Editing a nanobody against an anti-sigma factor antagonist

A glutamate on a helix is the most distinctive residue of this site on the target, an anti-sigma factor antagonist from Bacillota. The starting nanobody gathers its CDR2 loop around that glutamate and lays its CDR3 along a neighbouring strand. All structures here are models, and all effects on binding are computed from them rather than measured.

Target sequence: MPLTVKKQGEKLVASIRGDIDHHSALALRNAIDEAISRFRSKTLVLDFSEVTFMDSSGVGLVLGRYRNICAYGGELELRGLSLRHMKIMKLSGIEKIAKIKGGEENVKAAK

Starting nanobody: QVQLQESGGGLVQAGGSLRLSCAASGRTFSTLTMGWFRQAPGKEREFVATITPRSGTTYYTDSVKGRFTISRDNAKNTVYLQMNSLKPDDTAVYYCAAAGDTVALTPERNYYDYWGQGTQVTVSS

Backbone model:
């Protein structure tokens, strides 16, 4: 499960590829948290456009990163969710804590 | 600028162990994502393992999980690859790699900016 985390202006962009599950979630959490601590950007972006599979571990990943960035007043943005992965996030209430952007996701986040 | 020098390669029997070292110089080691790649004759350079700068979070290619361990000593500016239960298929030149200004757990060699010269590992049956 590849991950890169790069600073892009005022945003820290974590690009995730492959599967998000109980096997991969710990490494993803630790690497993203390291980047948050180092850069402390105003906005953390989690980019799901290359994620092929995601179970409930993806919700935990989002919630944990939200708690981390709230400690310094940061904001959370989700990009590139497929319709299936969007359903998982919506059923978990993620819309209440994060901006959701991208294709059909943008329609809901624009409100 | 980062300079990387691998050491510790050699000939070992199948089932044996070997520890590779990679000494880094130039820029601050504690900010570098470090990785190991390998290249067997006639094949493309393939990802082996990577380790994040500070937390030490690791990621391995499937064929080495449970056998190889990447680690780092930031005080010594050194990354290691402990290779256990070696197989003839592990025979390759092993390259140390580094990526600056990012945190990455990626098999994509294009994310690594700096490369060592390689050290030969040969596993005999």
């Amino acid at each position: 499960m590849p991950l890169t985390v790069k600073k892009q202006g005022e945003k820290l962009v974590a690009s995730i590829r492959g599967d998000i599950d109980h096997h991969s979630a710990l490494a993803l959490r630790n690497a993203i948290d390291e980047a948050i601590s180092r850069f402390r950007s105003k906005t953390l972006v989690l980019d799901f456009s290359e994620v092929t599979f995601m179970d409930s571990s993806g919700v935990g990943l989002v919630l944990g990163r939200y708690r981390n960035i709230c400690a310094y007043g940061g904001e959370l943005e989700l990009r590139g969710l497929s319709l299936r992965h969007m359903k998982i996030m919506k059923l978990s209430g993620i819309e209440k804590i994060a901006k959701i952007k991208g294709g059909e996701e943008n329609v809901k986040a624009a409100k | 600028q980062v300079q990387l020098q691998e050491s510790g390669g050699g000939l070992v029997q199948a089932g044996g162990s070997l520890r590779l070292s990679c000494a880094a110089s130039g820029r601050t080691f504690s900010t570098l994502t470090m990785g190991w790649f390998r290249q067997a004759p006639g094949k493309e350079r393939e990802f082996v393992a990577t380790i994040t700068p500070r937390s030490g979070t690791t990621y391995y290619t499937d064929s080495v999980k449970g056998r190889f361990t990447i680690s780092r000593d930031n005080a010594k500016n050194t990354v290691y690859l402990q290779m256990n239960s070696l197989k003839p298929d592990d025979t390759a030149v092993y390259y140390c790699a580094a990526a600056g200004d990012t945190v990455a757990l990626t098999p994509e060699r294009n994310y690594y900016d700096y490369w060592g010269q390689g050290t030969q590992v040969t596993v005999s049956s």

The glutamate is target E34, which forms hydrogen bonds with binder T52, R54 and S55. In CDR3, binder V103 and L105 pair backbone to backbone with target V5 and L3 while also resting against the helix. Each mutant is made from, and compared with, the best design so far, called the baseline.

1. The first mutant is P53K/V103A. Binder P53 rests on target E34, while binder V103 bonds to the backbone of target V5 and sits against A31, E34 and A35. The pair of edits is predicted to make the nanobody bind far worse and is dropped. No reliable binding pose emerges. Alanine may leave a gap against the helix, and lysine may loosen a loop that proline holds in shape, but the effects cannot be separated here.

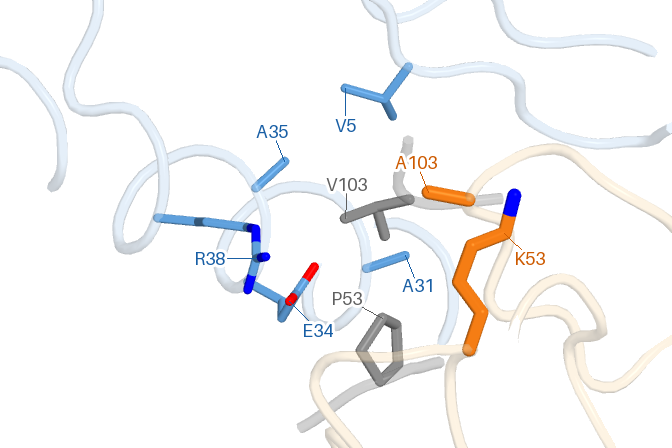
P53K/V103A near target V5, A31, E34, A35 and R38, with old side chains in gray, new ones in orange and target residues in blue. Only one of the repeated predictions is pictured each time, with dashes for its possible hydrogen bonds; the text follows the consensus of the predictions, so the two can differ.

2. L105D replaces a binder leucine that pairs with the backbone of target L3 and touches L3, A27 and A31. My prediction is that it greatly weakens binding, so leucine stays. The mutant cannot be placed on the target with confidence. Aspartate probably pays heavily for shedding water among nonpolar neighbours that offer its charge no partner.

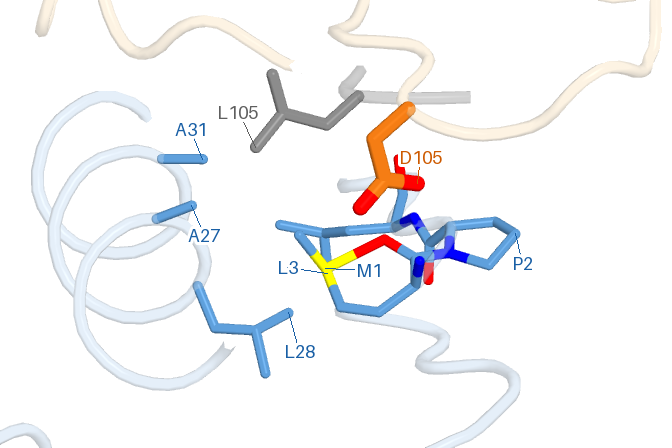
L105D, laid onto the earlier design's pose, with target M1, P2, L3, A27, L28 and A31.

3. R54L/S55G/Y111S alters both loops. Binder R54 and S55 hold target E34 through backbone hydrogen bonds, with the serine hydroxyl joining in, and binder Y111 lies on target T4 and K6. Under these edits, predicted binding is worse, and the baseline stands. L54 keeps the arginine's contacts, but G55 only grazes E34 and S111 has no lasting contact. Binder T57, T102 and V103 also lose contacts with target N30, V5 and A31, respectively. Any of these losses could contribute.

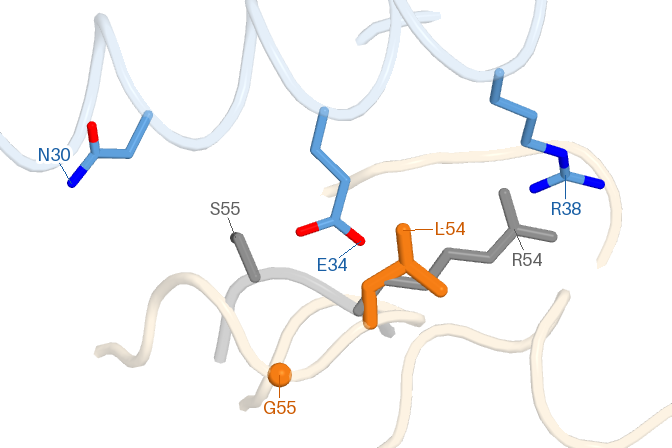
R54L/S55G beside target N30, E34 and R38.

4. V103S changes only the binder valine that pairs with target V5 and nestles against A31, E34 and A35. I'd call it a heavy loser for predicted binding, and it is discarded. The modelled complex has no dependable arrangement. Serine can in principle make the same backbone bond, so the likely problem is its small polar side chain, a poor substitute for valine's branched hydrocarbon.

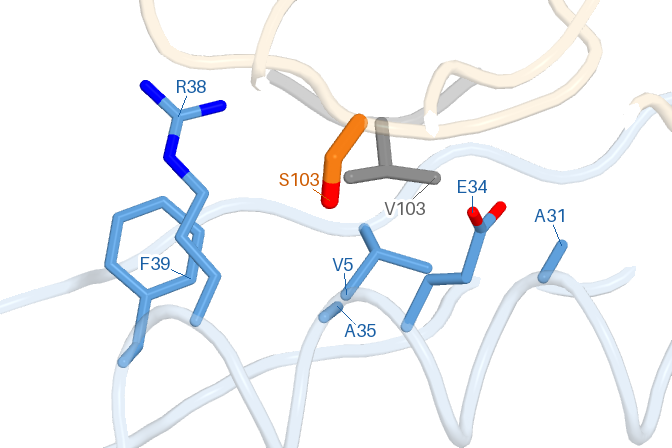
V103S among target V5, A31, E34, A35, R38 and F39.

5. P53R/S55D/L105Q replaces the binder's proline and serine at target E34, along with its leucine at target L3, A27 and A31. Computed binding strength seems far lower than for the baseline, which is retained. There is no trustworthy pose to inspect. Aspartate could repel E34, glutamine could sit badly on the nonpolar patch, and arginine could reshape CDR2, but this mutant cannot apportion the blame.

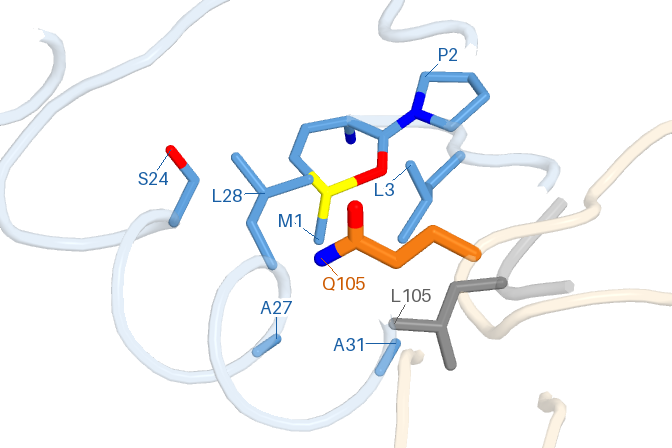
L105Q, laid onto the earlier design's pose, with nearby target residues including L3, A27, L28 and A31.

6. E108D shortens a binder glutamate that leans on target R17 and forms a salt bridge with it. For predicted binding, the edit is beneficial, and it enters the baseline. Yet D108 makes no steady contact with the target. Binder T57 also leaves target N30, and binder Y59 loses its hydrogen bond to the backbone of target M1. The contacts do not explain this gain.

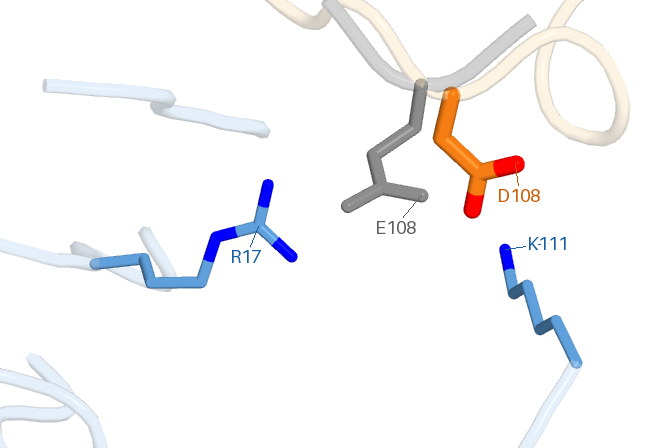
E108D with target R17 and K111.

7. T57M puts a longer, less polar side chain in place of a binder threonine that now touches only target A27. It is predicted to make the nanobody bind far better and is carried forward. M57 spans target A27 and N30, and binder S55 settles against target N30 and E34, although binder T52 gives up its hydrogen bond to E34. Flexible methionine probably follows the helix surface more closely than threonine can, improving the fit enough to outweigh the lost bond.

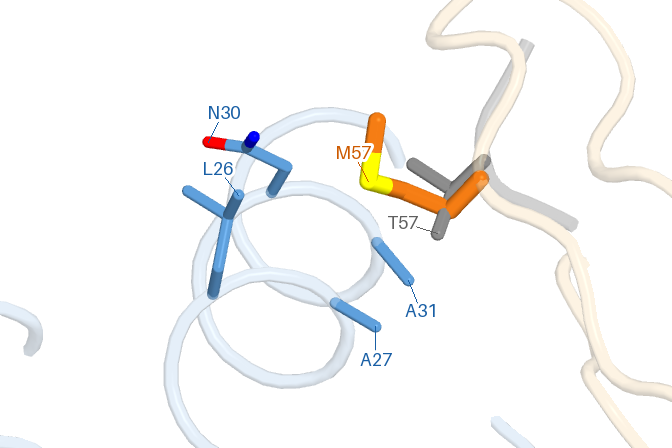
T57M beside target L26, A27, N30 and A31.

8. T31D/T102V edits CDR1 and CDR3. Binder T31 lies against target R38 and bonds to it through the backbone, while binder T102 hydrogen-bonds to the backbone of target V5. My prediction is that the pair strengthens binding, and both edits are kept. D31 preserves the contacts with R38, and V102 trades the hydrogen bond for packing on target K6. Binder R27 also comes close to the like-charged R38. Aspartate's attraction to arginine or valine's fit against the lysine's hydrocarbon stem may account for the gain, though neither edit is tested alone.

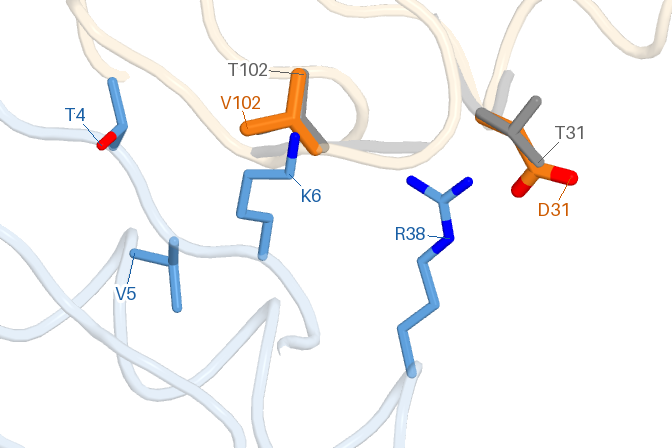
T31D/T102V with target T4, V5, K6 and R38.

9. V103W puts the largest side chain where the binder's valine pairs with target V5 and meets A31, E34 and A35. Under this edit, modelled binding is far worse, so valine remains. No convincing pose is found. Hydrophobicity alone appears insufficient: the indole ring probably cannot fit beside the helix while the backbone stays paired with the strand.

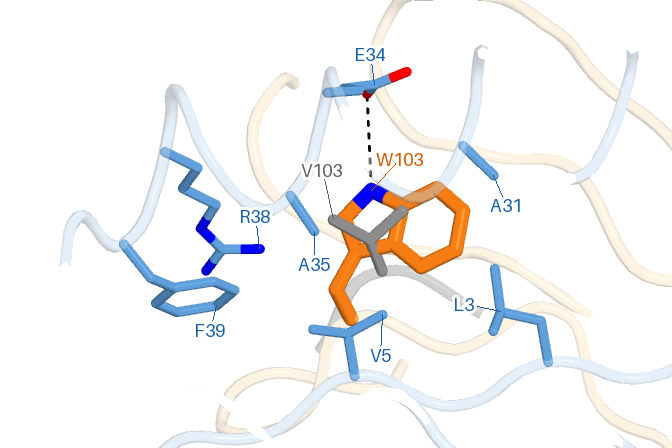
V103W among target L3, V5, A31, E34, A35, R38 and F39.

10. V103P swaps the same binder valine, with its backbone bond to target V5 and its helix contacts, for a residue of similar size. I'd call it a predicted loser by a wide margin, and it is set aside. P103 still touches target E34 and A35 but loses A31 and the bond to V5. Binder V102 shifts from target K6 to V5 and F39, and binder A104 leaves target T4. Proline has no backbone NH to donate, which likely disrupts the strand pairing.

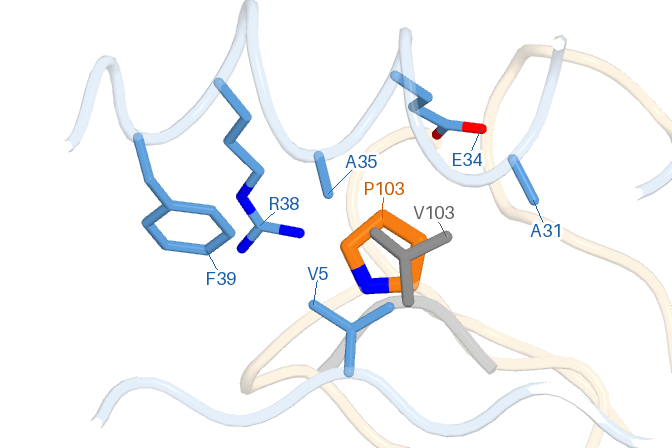
V103P with target V5, A31, E34, A35, R38 and F39.

11. P53N replaces the binder proline resting on target E34. Computed binding strength seems lower than for the baseline, so proline stays. N53 keeps that packing and even adds a backbone hydrogen bond to E34, while binder A104 loses touch with target T4. Perhaps proline's ring holds CDR2 in a useful shape, and the new bond does not repay the cost of a more flexible loop.

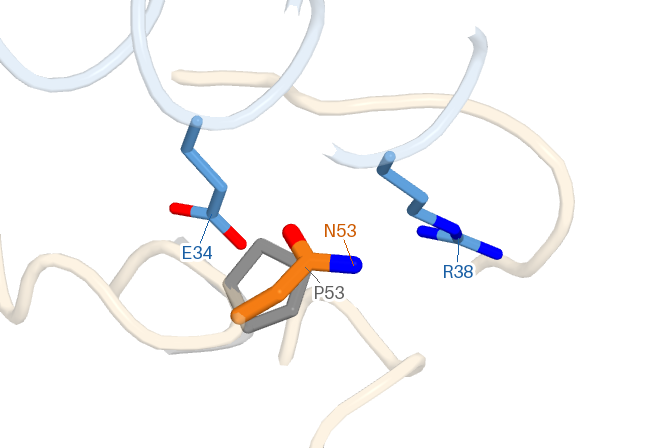
P53N beside target E34 and R38.

12. D31L/G100V/Y111Q changes a binder aspartate that contacts target R38, a glycine with no regular target contact, and a tyrosine lying on target T4. For predicted binding, the combination is beneficial and becomes the baseline. L31 keeps both the backbone bond and the packing with R38, so neither requires a negative charge. V100 stays off the target, and Q111 just brushes T4 and K6. Binder D108 gains a salt bridge with target R17, binder R27 no longer crowds R38, and binder A104 and T106 leave T4. The better arrangement of charges may help, but no single edit can take the credit.

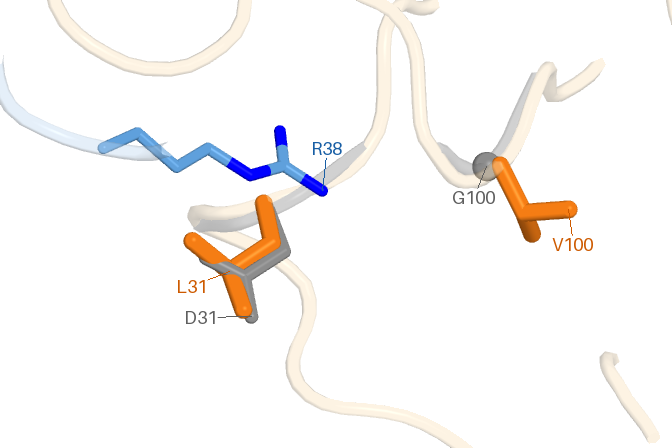
D31L/G100V with target R38.

13. S55G removes the side chain of a binder serine that touches target N30 and E34 and bonds to E34 through both backbone and hydroxyl. It is predicted to make the nanobody bind far worse and is rejected. G55 holds no steady contact, and binder A104 returning to target T4 does not compensate. The hydroxyl probably helps secure this turn against the glutamate, since even the backbone bond disappears with glycine.

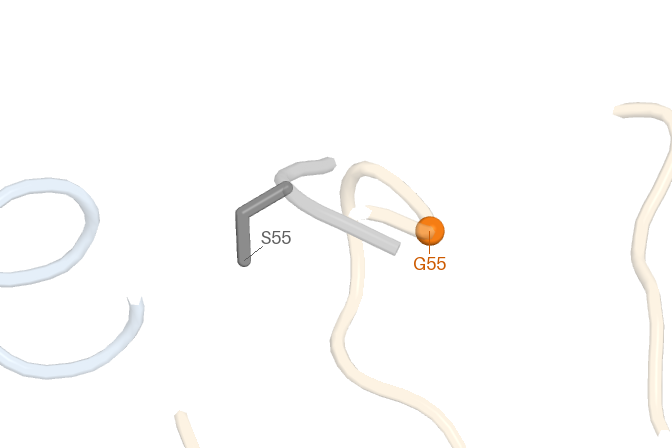
S55G, with the old binder laid onto the new pose and no target residue close enough to be drawn.

14. V103W is now made in the updated baseline, where the binder's valine still pairs with target V5 and contacts A31, E34 and A35. My prediction is that it sharply weakens binding, and the baseline is unchanged. Once again the mutant has no reliable placement. The intervening edits apparently create no room for so large a ring.

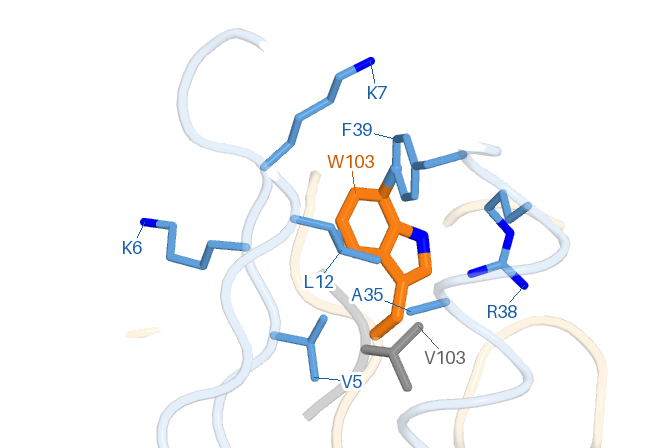
V103W with target V5, K6, K7, L12, A35, R38 and F39.

15. V100G/P107T/Q111K lies entirely in CDR3. Binder V100 has no steady target contact, P107 rests on target P2, and binder Q111 skims target T4 and K6. Under these edits, expected binding is worse, and none is kept. T107 exchanges the contact with P2 for a hydrogen bond to target R17, whose salt bridge with binder D108 is lost. G100 and K111 make no lasting contact, while binder Y59 regains its bond to target M1. The lost packing and salt bridge may outweigh the new hydrogen bonds.

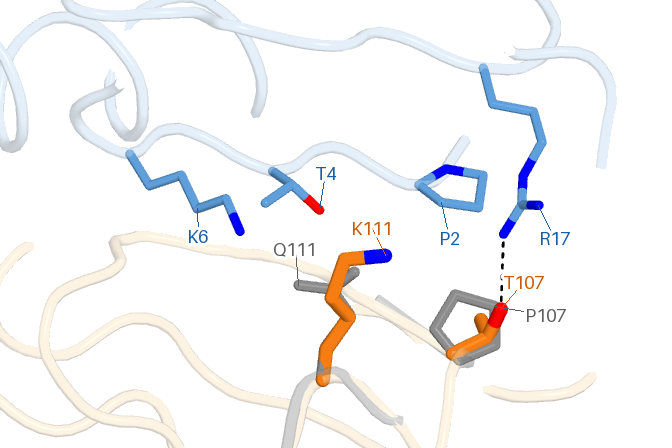
P107T/Q111K near target P2, T4, K6 and R17.

16. V102D puts a negative charge where the binder's valine lies against target K6. I'd call it a severe loser for computed binding, so valine is retained. Despite the nearby lysine, no credible complex emerges. Threonine and valine, both accommodated here, are uncharged and branched next to the backbone, a shape that favors strands. Aspartate may suit that conformation less well and be costly to remove from water.

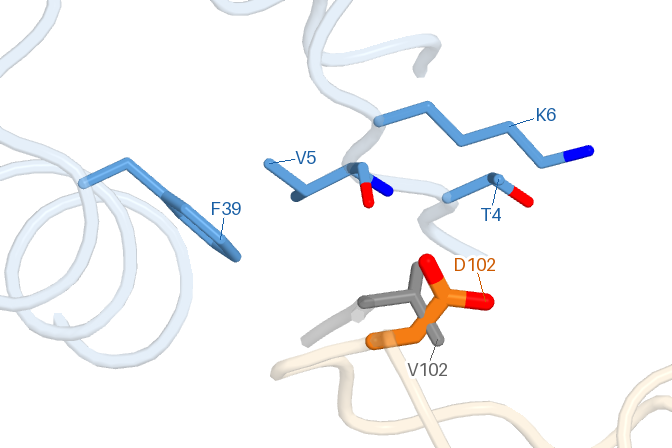
V102D beside target T4, V5, K6 and F39.

17. L105Q, this time alone, replaces a binder leucine whose steady contact in this baseline is its backbone bond with target L3. Predicted binding strength seems far lower than for the baseline, and leucine stays. Q105 loses that bond and makes only glancing contact with target M1, L3 and T4. As with aspartate, a polar side chain probably sits poorly in these nonpolar surroundings and unsettles the backbone pairing.

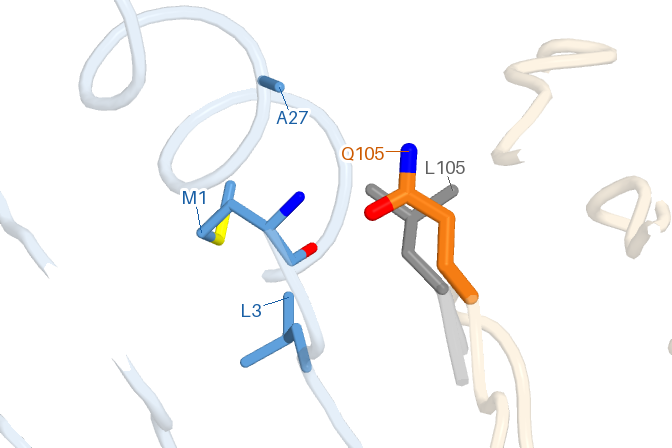
L105Q with target M1, L3 and A27.

The best design overall carries T31L/T57M/G100V/T102V/E108D/Y111Q and is predicted to bind far better than the starting nanobody, with a confidently modelled interface.

Final nanobody: QVQLQESGGGLVQAGGSLRLSCAASGRTFSLLTMGWFRQAPGKEREFVATITPRSGMTYYTDSVKGRFTISRDNAKNTVYLQMNSLKPDDTAVYYCAAAVDVVALTPDRNQYDYWGQGTQVTVSS

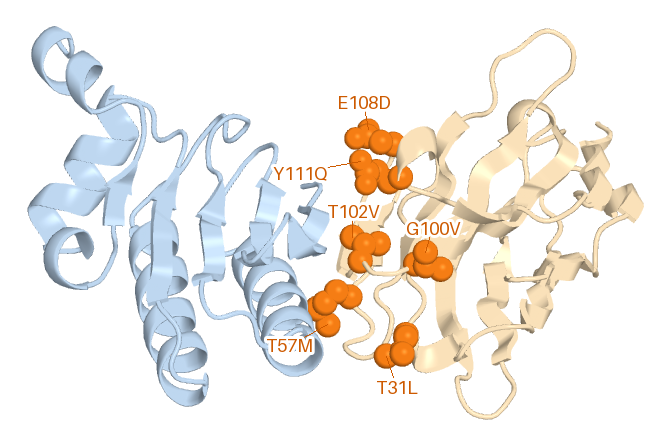
The whole final complex, with the target in pale blue, the binder in pale orange and the side chains that differ from the start as orange spheres.

The predictions favor a binder whose CDR3 pairs with the target strand at L3 and V5. That pairing is best served by a compact, branched, nonpolar valine at binder position 103 and a leucine at 105, supported by an uncharged residue such as valine at 102. On the helix, they favor binder P53 and S55 around target E34, and a long, flexible methionine at binder position 57 across target A27 and N30. The edges look more tolerant. Binder position 31 holds target R38 with quite different side chains, and aspartate is preferred to glutamate at binder position 108, near target R17, for reasons the contacts leave unclear.

On the binder, the predictions argue against serine, tryptophan or proline at 103, polar replacements at 105, aspartate at 102, glycine at 55 and asparagine at 53. An added hydrogen bond does not guarantee better predicted binding to this target, which appears to reward close fit and intact backbone pairing more.